User: The target is a DUF4123 domain-containing protein from Betaproteobacteria: MTPEPLRRRLWQEAEGKHAFAILDGAQNPQLLDWLYAPQAPQFECLFAGELEPDMAEVAPYLVHLLPQTPFADQLLGANWSPNFGLLLTSGAELPRVWRHLRQHTMIYGPDLEPLYFRFYDPRVLRGFLPGCNPQQLQGFFGCVDFIFSEGADGGPAQAWSLAEGKLVREDLSA

The starting design is a 74-residue minibinder: MSEEIKEAIEEFKELFKEFKEKVKDDPSEEEERILKNASIFLMILEFMTEEELEEYFDMVESYKKVLRRLRKKR

The predicted pose of the binder on its target:
């Protein structure tokens, strides 16, 4: 279950905008069952191309969340797995947010050989964002306004944003 | 984390810093791309688990080889 202060802040920042989740299929084997159920939300896979079934099961999915819907309430409540992913807000619609975020799923070797970068893992994100310079931050956030992550080892959840090109981290506590 | 991977990453960091300084005034398009991608990779390496680092060891070695080669050209 996500912390109540995180859910409260997510919906506050989503007013007049859109809320999304990036959900890591590797962290919950039920994810695709939920995404392909009747009345499931809009979603897109962040990995490119047609995937083998094994890869699709463990891929990250960008999911558009609507407030006061059974899917969002269940996801943020009982269905939330540890290190499941990130929550986001943006004024941009799903297709633009999707195109932006998929640029971050790969890192490249000197001969352009790709490897997956798991930026959507909160354990990775908590270390990654503070290490970024202003140009990297602007490129990473793009059209995304806020990124929310669960806290480390029982610590508070965090909201991440940019203010005048600088990273802002806010611990979300009661 | 194995000592071999840790040593390889430290060598990569040293080669990257040296090469970045050497080409800072007029890097070619290829050099800029390699520096940008290497910079992103180095930053990410600090936050990987030991298991993840093993998966990236070959890429660390590939960057070391390419940076040594580019150093000789200069």

How does it sit on the target?

Expert: The structures and effects on binding described here are computed estimates, not measurements. Residues numbered above 100 are the target's, and the rest are the binder's.

Binder helix 2 lays Phe41, Met43, Ile44 and Phe47 across a largely hydrophobic patch that includes target Ile107, Phe117 and Phe128. Helix 3 follows the target's strands and loop around Pro110, using Tyr56, Met59, Ser62, Tyr63 and Val66.

User: What does Ile40Tyr + Ser62Met do?

Expert: Ile40, on helix 2, grazes target Ile107, and Ser62 rests against Pro110. This design ranks lower than the start, which remains the current lead. It has no reliable predicted placement, so contacts cannot explain the drop.

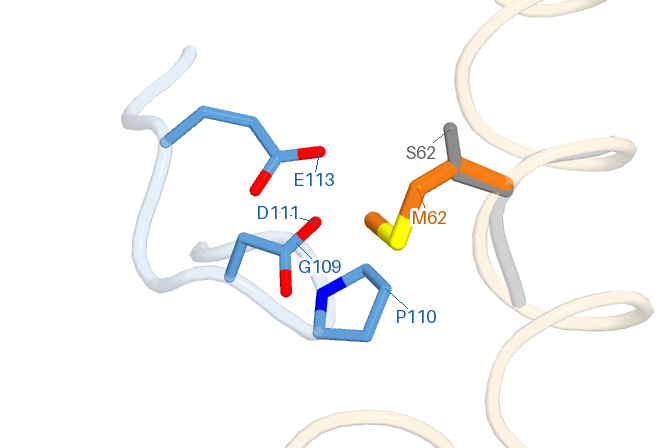
Ser62Met is overlaid on the earlier pose near target Gly109, Pro110, Asp111 and Glu113, with the old side chain gray, the new one orange and target residues blue. Each close-up shows one of several predicted models, with close polar atoms joined by dashes; only those that persist from model to model count as bonds in the text.

User: And Asn37Ser + Met59Ala?

Expert: Asn37, on helix 2, brushes Tyr108 and Leu112, while Met59 lies against Tyr108, Gly109, Glu113 and Leu115. The predicted effect is negative. The binder's position is uncertain, though alanine may leave empty the space methionine fills.

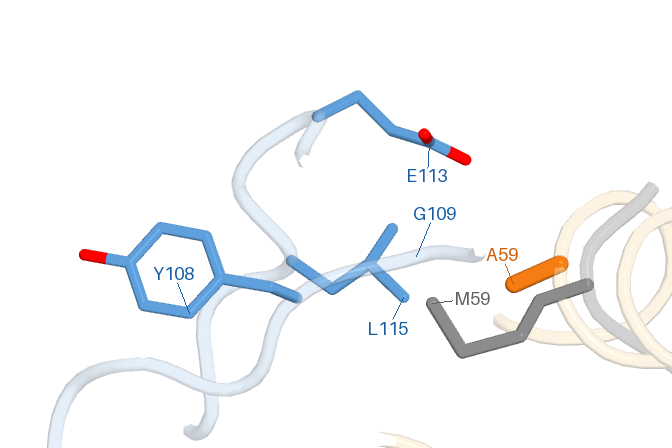
Met59Ala is shown with target Tyr108, Gly109, Glu113 and Leu115.

User: How about Ile44Val + Tyr56Phe?

Expert: Ile44 meets Phe117 and Phe128. Tyr56 touches Ile107 and Leu115 and hydrogen-bonds to the Tyr116 backbone. The design ranks about level with the current lead and is not kept. No dependable pose emerges, but the tie suggests that the Tyr56 hydroxyl is dispensable.

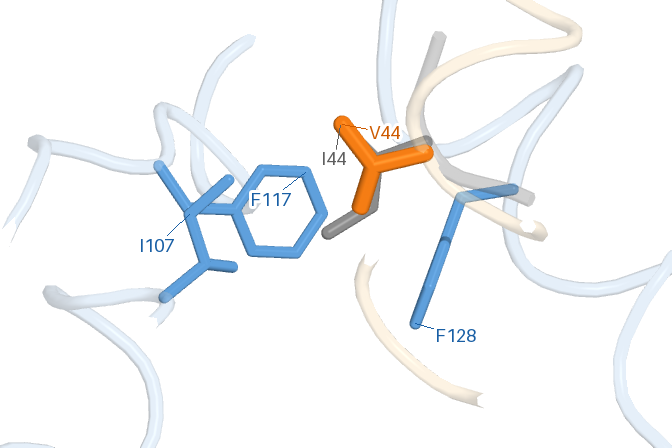
Ile44Val appears beside target Ile107, Phe117 and Phe128.

User: What happens with Tyr63Phe + Val66Tyr?

Expert: Tyr63 hydrogen-bonds to the Tyr108 backbone and covers Gly109 and Pro110, and Val66 also touches Pro110. The predicted effect is neutral, so the current lead stays. Both new rings keep the loop packing. The hydroxyl's bond disappears, perhaps offset as binder Ile34 reaches Pro110 and Ser62 bonds to Glu113.

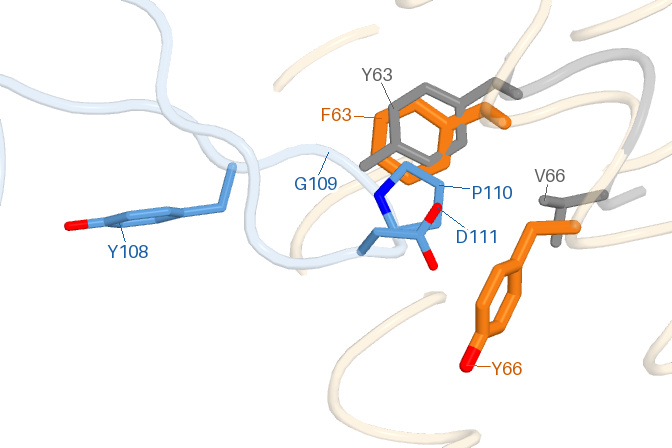
Tyr63Phe + Val66Tyr is drawn with target Tyr108, Gly109, Pro110 and Asp111.

User: What about the pairing Asn37Ser + Tyr56Phe?

Expert: Asn37 has only glancing contact with Tyr108 and Leu112, while Tyr56 engages Ile107, Leu115 and the Tyr116 backbone. This pair scores below the current lead, with no trustworthy pose. Both designs containing Ser37 fall behind, which hints that asparagine is useful there, though neither isolates it.

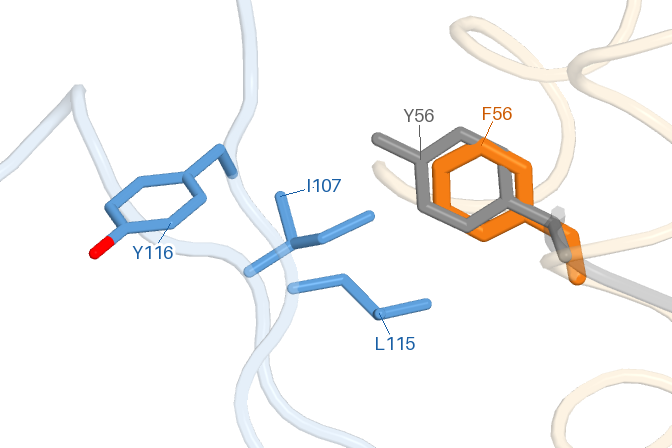
Tyr56Phe is shown near target Ile107, Leu115 and Tyr116.

User: And Tyr56Asn + Ser62Arg + Tyr63Phe?

Expert: The tyrosines pack along the target's strands and loop, bonding to the backbone at Tyr116 and Tyr108 respectively, and Ser62 touches Pro110. The combination is expected to hurt. Its placement is unresolved, and no single mutation can take the blame.

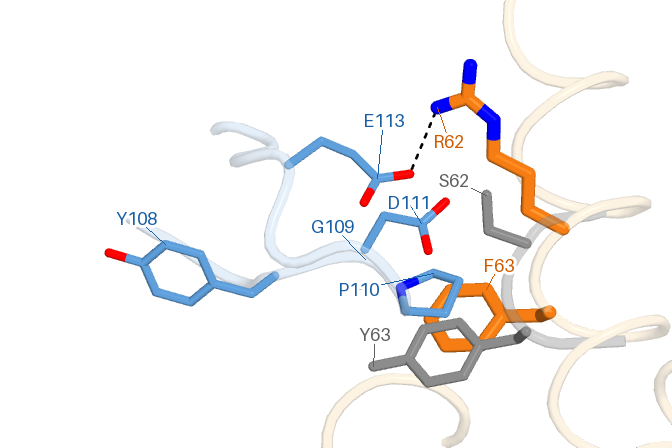
Ser62Arg + Tyr63Phe appears with target Tyr108, Gly109, Pro110, Asp111 and Glu113.

User: What does Lys36Phe + Ile40Lys + Tyr63Phe do?

Expert: Lys36, on helix 2, has no stable target partner, Ile40 skims Ile107, and Tyr63 sits on Gly109 and Pro110 while bonding to Tyr108. This design ranks far higher and becomes the current lead, carrying all three mutations forward.

Phe36 now presses against Phe128 and Gln136. Lys40 runs along Ile107, Phe117 and Phe128 and hydrogen-bonds to the Met106 backbone, while Phe63 keeps the loop packing. Elsewhere, Asn37 gains a bond to the Tyr108 backbone and Met43 reaches Gly127, though Phe41 loses Ile107.

Lysine probably suits this spot because its carbon chain can cover hydrophobic surface while its amino tip reaches a backbone oxygen. Phe36 plausibly adds aromatic packing, but the contributions cannot be separated.

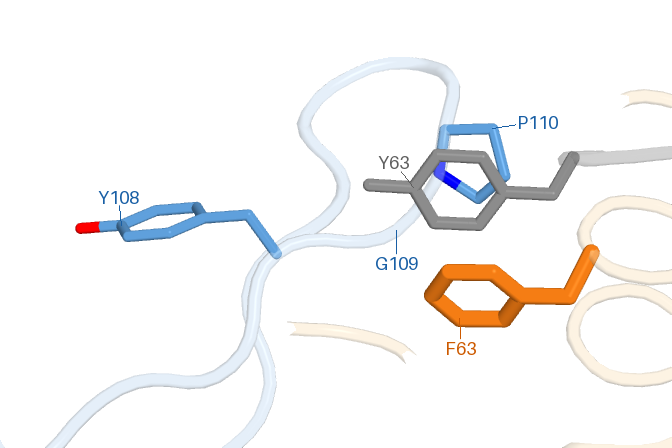
Tyr63Phe is drawn beside target Tyr108, Gly109 and Pro110.

User: How does Met43Tyr + Phe63Ile fare?

Expert: In the current lead, Met43 touches Gly127 and Phe128, and Phe63 covers Gly109 and Pro110. The result is far inferior by the score and cannot be placed reliably. A rigid tyrosine may crowd the target helix, and branched isoleucine may fit the loop less well than a flat ring.

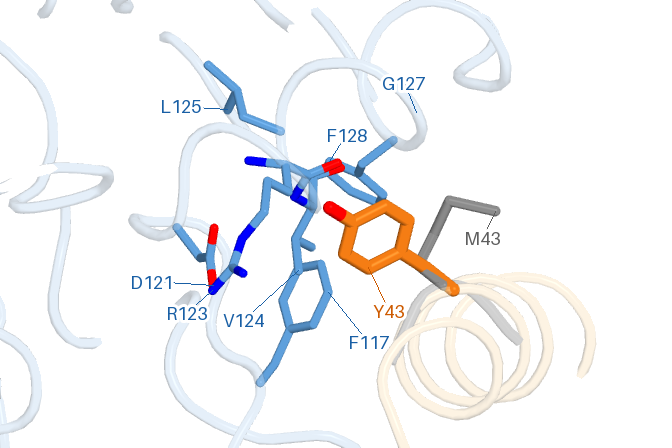
Met43Tyr is overlaid on the earlier pose near target Phe117, Val124, Gly127 and Phe128.

User: And Ile44Asn + Tyr56Asn?

Expert: Ile44 now contacts Ile107, Leu115 and Phe117, and Tyr56 leans on Leu115. The predicted effect is positive, so both mutations join the current lead. Asn44 hydrogen-bonds to the backbone of Tyr116 and Arg118 and nestles against Phe117 and Arg118. Asn56 only grazes Leu115, and Phe41 regains Ile107. The likely gain is the Asn44 amide satisfying exposed backbone groups, which neither isoleucine nor valine can do with its side chain, although that mutation is not tested alone.

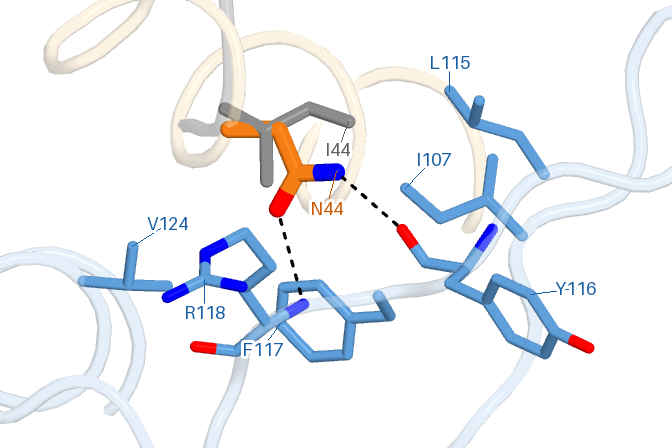
Ile44Asn appears with target Ile107, Leu115, Tyr116, Phe117, Arg118 and Val124.

User: What about Phe36Arg + Phe47Leu?

Expert: Phe36 lies against Phe128 and Gln136, and Phe47 against Arg123 and Val124. The design scores far below the current lead. Its pose is uncertain, but replacing a ring with a charged group beside Phe128 is a plausible cost.

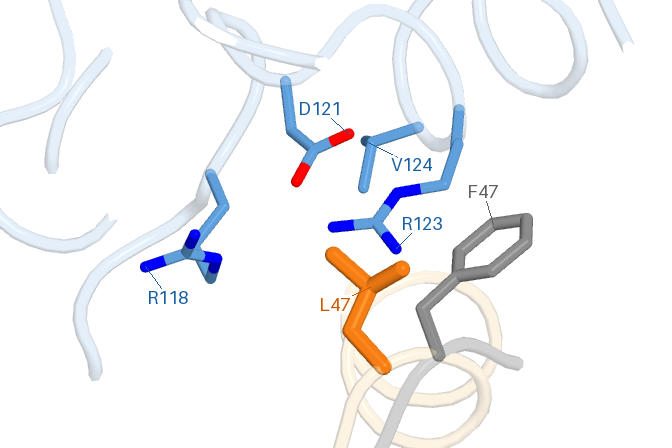
Phe47Leu is shown with target Arg118, Asp121, Arg123 and Val124.

User: What happens with Phe36Leu + Lys40Tyr + Phe63Met?

Expert: Phe36 meets Phe128 and Gln136, Lys40 crosses the hydrophobic patch to Met106, and Phe63 covers Gly109 and Pro110. These mutations are expected to hurt greatly, and no dependable placement results. Tyrosine may be too bulky for the lysine's slot, and losing the rings at 36 and 63 could add to the cost.

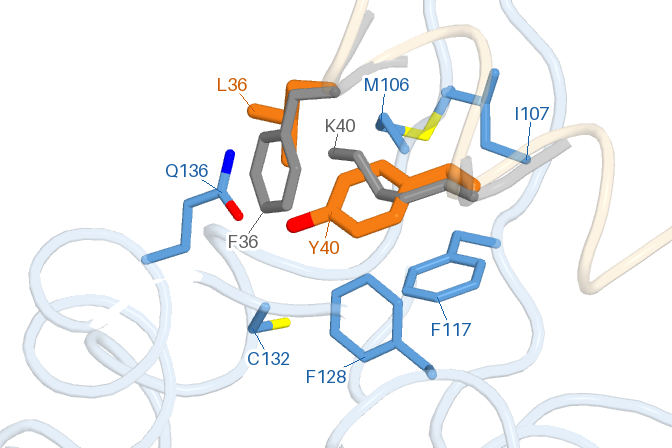
Phe36Leu + Lys40Tyr is overlaid on the earlier pose near target Met106, Ile107, Phe117, Phe128, Cys132 and Gln136.

User: And Ser39Leu + Phe47Val?

Expert: Ser39, on helix 2, just reaches Phe128, while Phe47 rests on Arg123 and Val124. This design scores above the current lead and replaces it. Leu39 fits against Phe128 and Gly131, and Val47 keeps the ring's partners. Met43 also picks up Val124, and Asn44 picks up Ile107. Leucine probably covers hydrophobic surface that serine leaves open, and the smaller valine may let the helix settle closer.

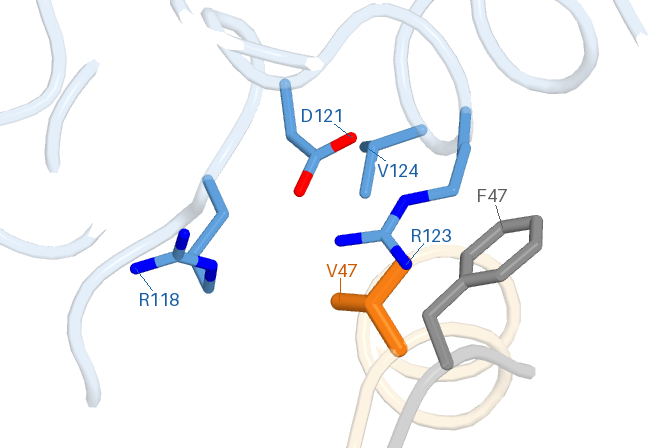
Phe47Val is drawn with target Arg118, Asp121, Arg123 and Val124.

User: How about Lys40Ile + Phe41Met?

Expert: Lys40 bonds to the Met106 backbone and lies along Ile107, Phe117 and Phe128, while Phe41 touches Ile107 and Leu115. The design ranks lower. Ile40 keeps the packing but cannot make the bond, and Met41 retains only Leu115. Asn44 loses its packing with Ile107 and Phe117, and Asn37 shifts its packing from Tyr108 to Ile107. New contacts from Met59 to Leu115 and Ser62 to Asp111 apparently do not compensate. The lysine's polar tip seems to matter, though Met41 may share the blame.

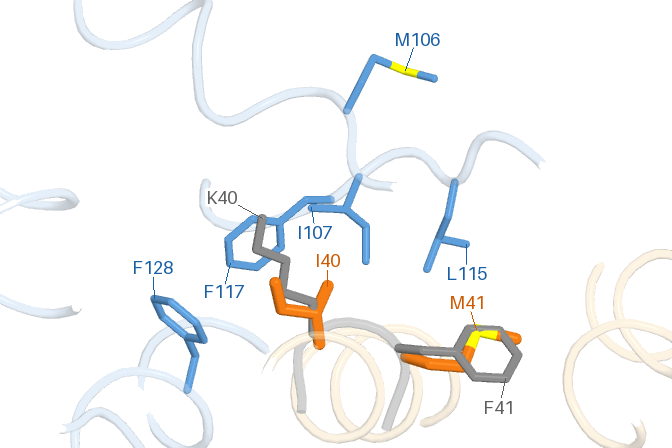
Lys40Ile + Phe41Met appears with target Met106, Ile107, Leu115, Phe117 and Phe128.

User: What does Leu39Val + Phe63Tyr do?

Expert: Leu39 contacts Phe128 and Gly131, and Phe63 sits on Gly109 and Pro110. The predicted effect is negative. Tyr63 keeps that packing and restores the bond to the Tyr108 backbone, but Val39 hardly reaches Phe128, and Lys40 loses its bond to Met106. Valine, like serine, is probably too short at 39.

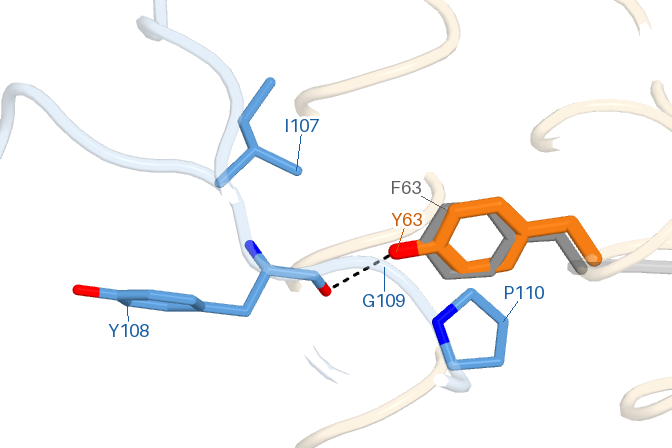
Phe63Tyr is shown beside target Ile107, Tyr108, Gly109 and Pro110.

User: And Lys20Leu + Val66Lys?

Expert: Lys20, on helix 1, hydrogen-bonds to the Gly131 backbone, and Val66 touches Pro110. The design scores about the same, leaving the current lead in place. Leu20 has no lasting target contact, while Lys66 still meets Pro110. This suggests that the Lys20 bond adds little and that position 66 is tolerant.

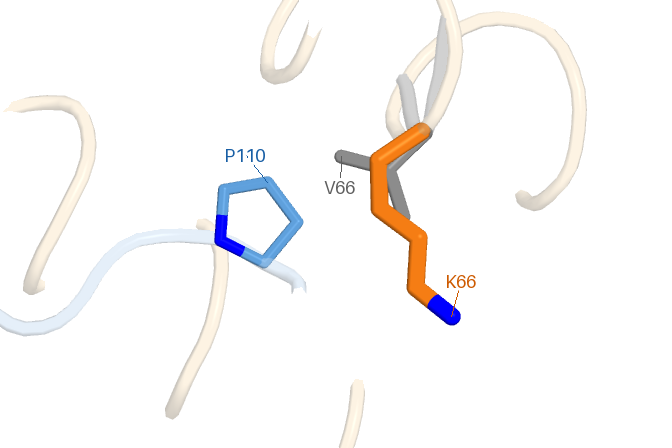
Val66Lys is drawn next to target Pro110.

User: Which design is best overall?

Expert: The one carrying Lys36Phe + Ser39Leu + Ile40Lys + Ile44Asn + Phe47Val + Tyr56Asn + Tyr63Phe. It ranks far higher than the start, and its interface is predicted with confidence.

Its sequence is: MSEEIKEAIEEFKELFKEFKEKVKDDPSEEEERILFNALKFLMNLEVMTEEELEENFDMVESFKKVLRRLRKKR

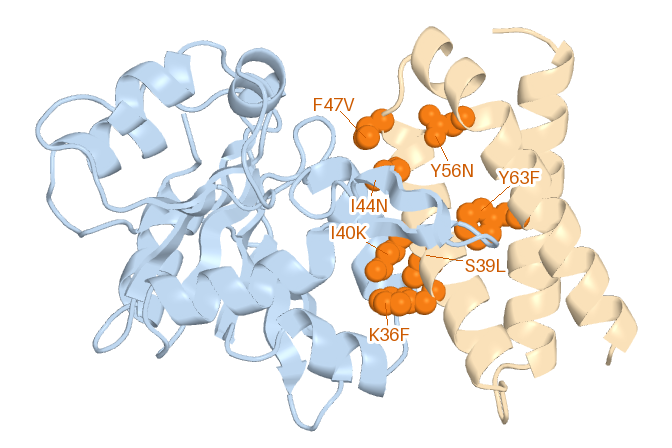
The whole final complex shows the target in pale blue and the binder in pale orange, with side chains that differ from the start as orange spheres.

User: So what does this target want from a binder?

Expert: The predictions favor a helix 2 that covers the hydrophobic patch while bonding to the backbone around it. That means an aromatic ring at 36, leucine's reach at 39 and a flexible methionine at 43 around target Phe128, with Phe41 on Ile107 and Leu115. Valine is enough at 47. The backbone bonds come from polar side chains: Asn37 to Tyr108, the long, slender Lys40 to Met106, and Asn44 to Tyr116 and Arg118. On helix 3, they favor Phe63 against Gly109 and Pro110, while 56 needs no ring and 66 accepts varied side chains.

Because the mutations come in groups, the cautions are inferences. The predictions lean against a positive charge at 36, short side chains at 37, 39 or 59, tyrosine at 40 or 43, a purely hydrophobic residue at 40, and giving up the ring at 36, 41 or 63.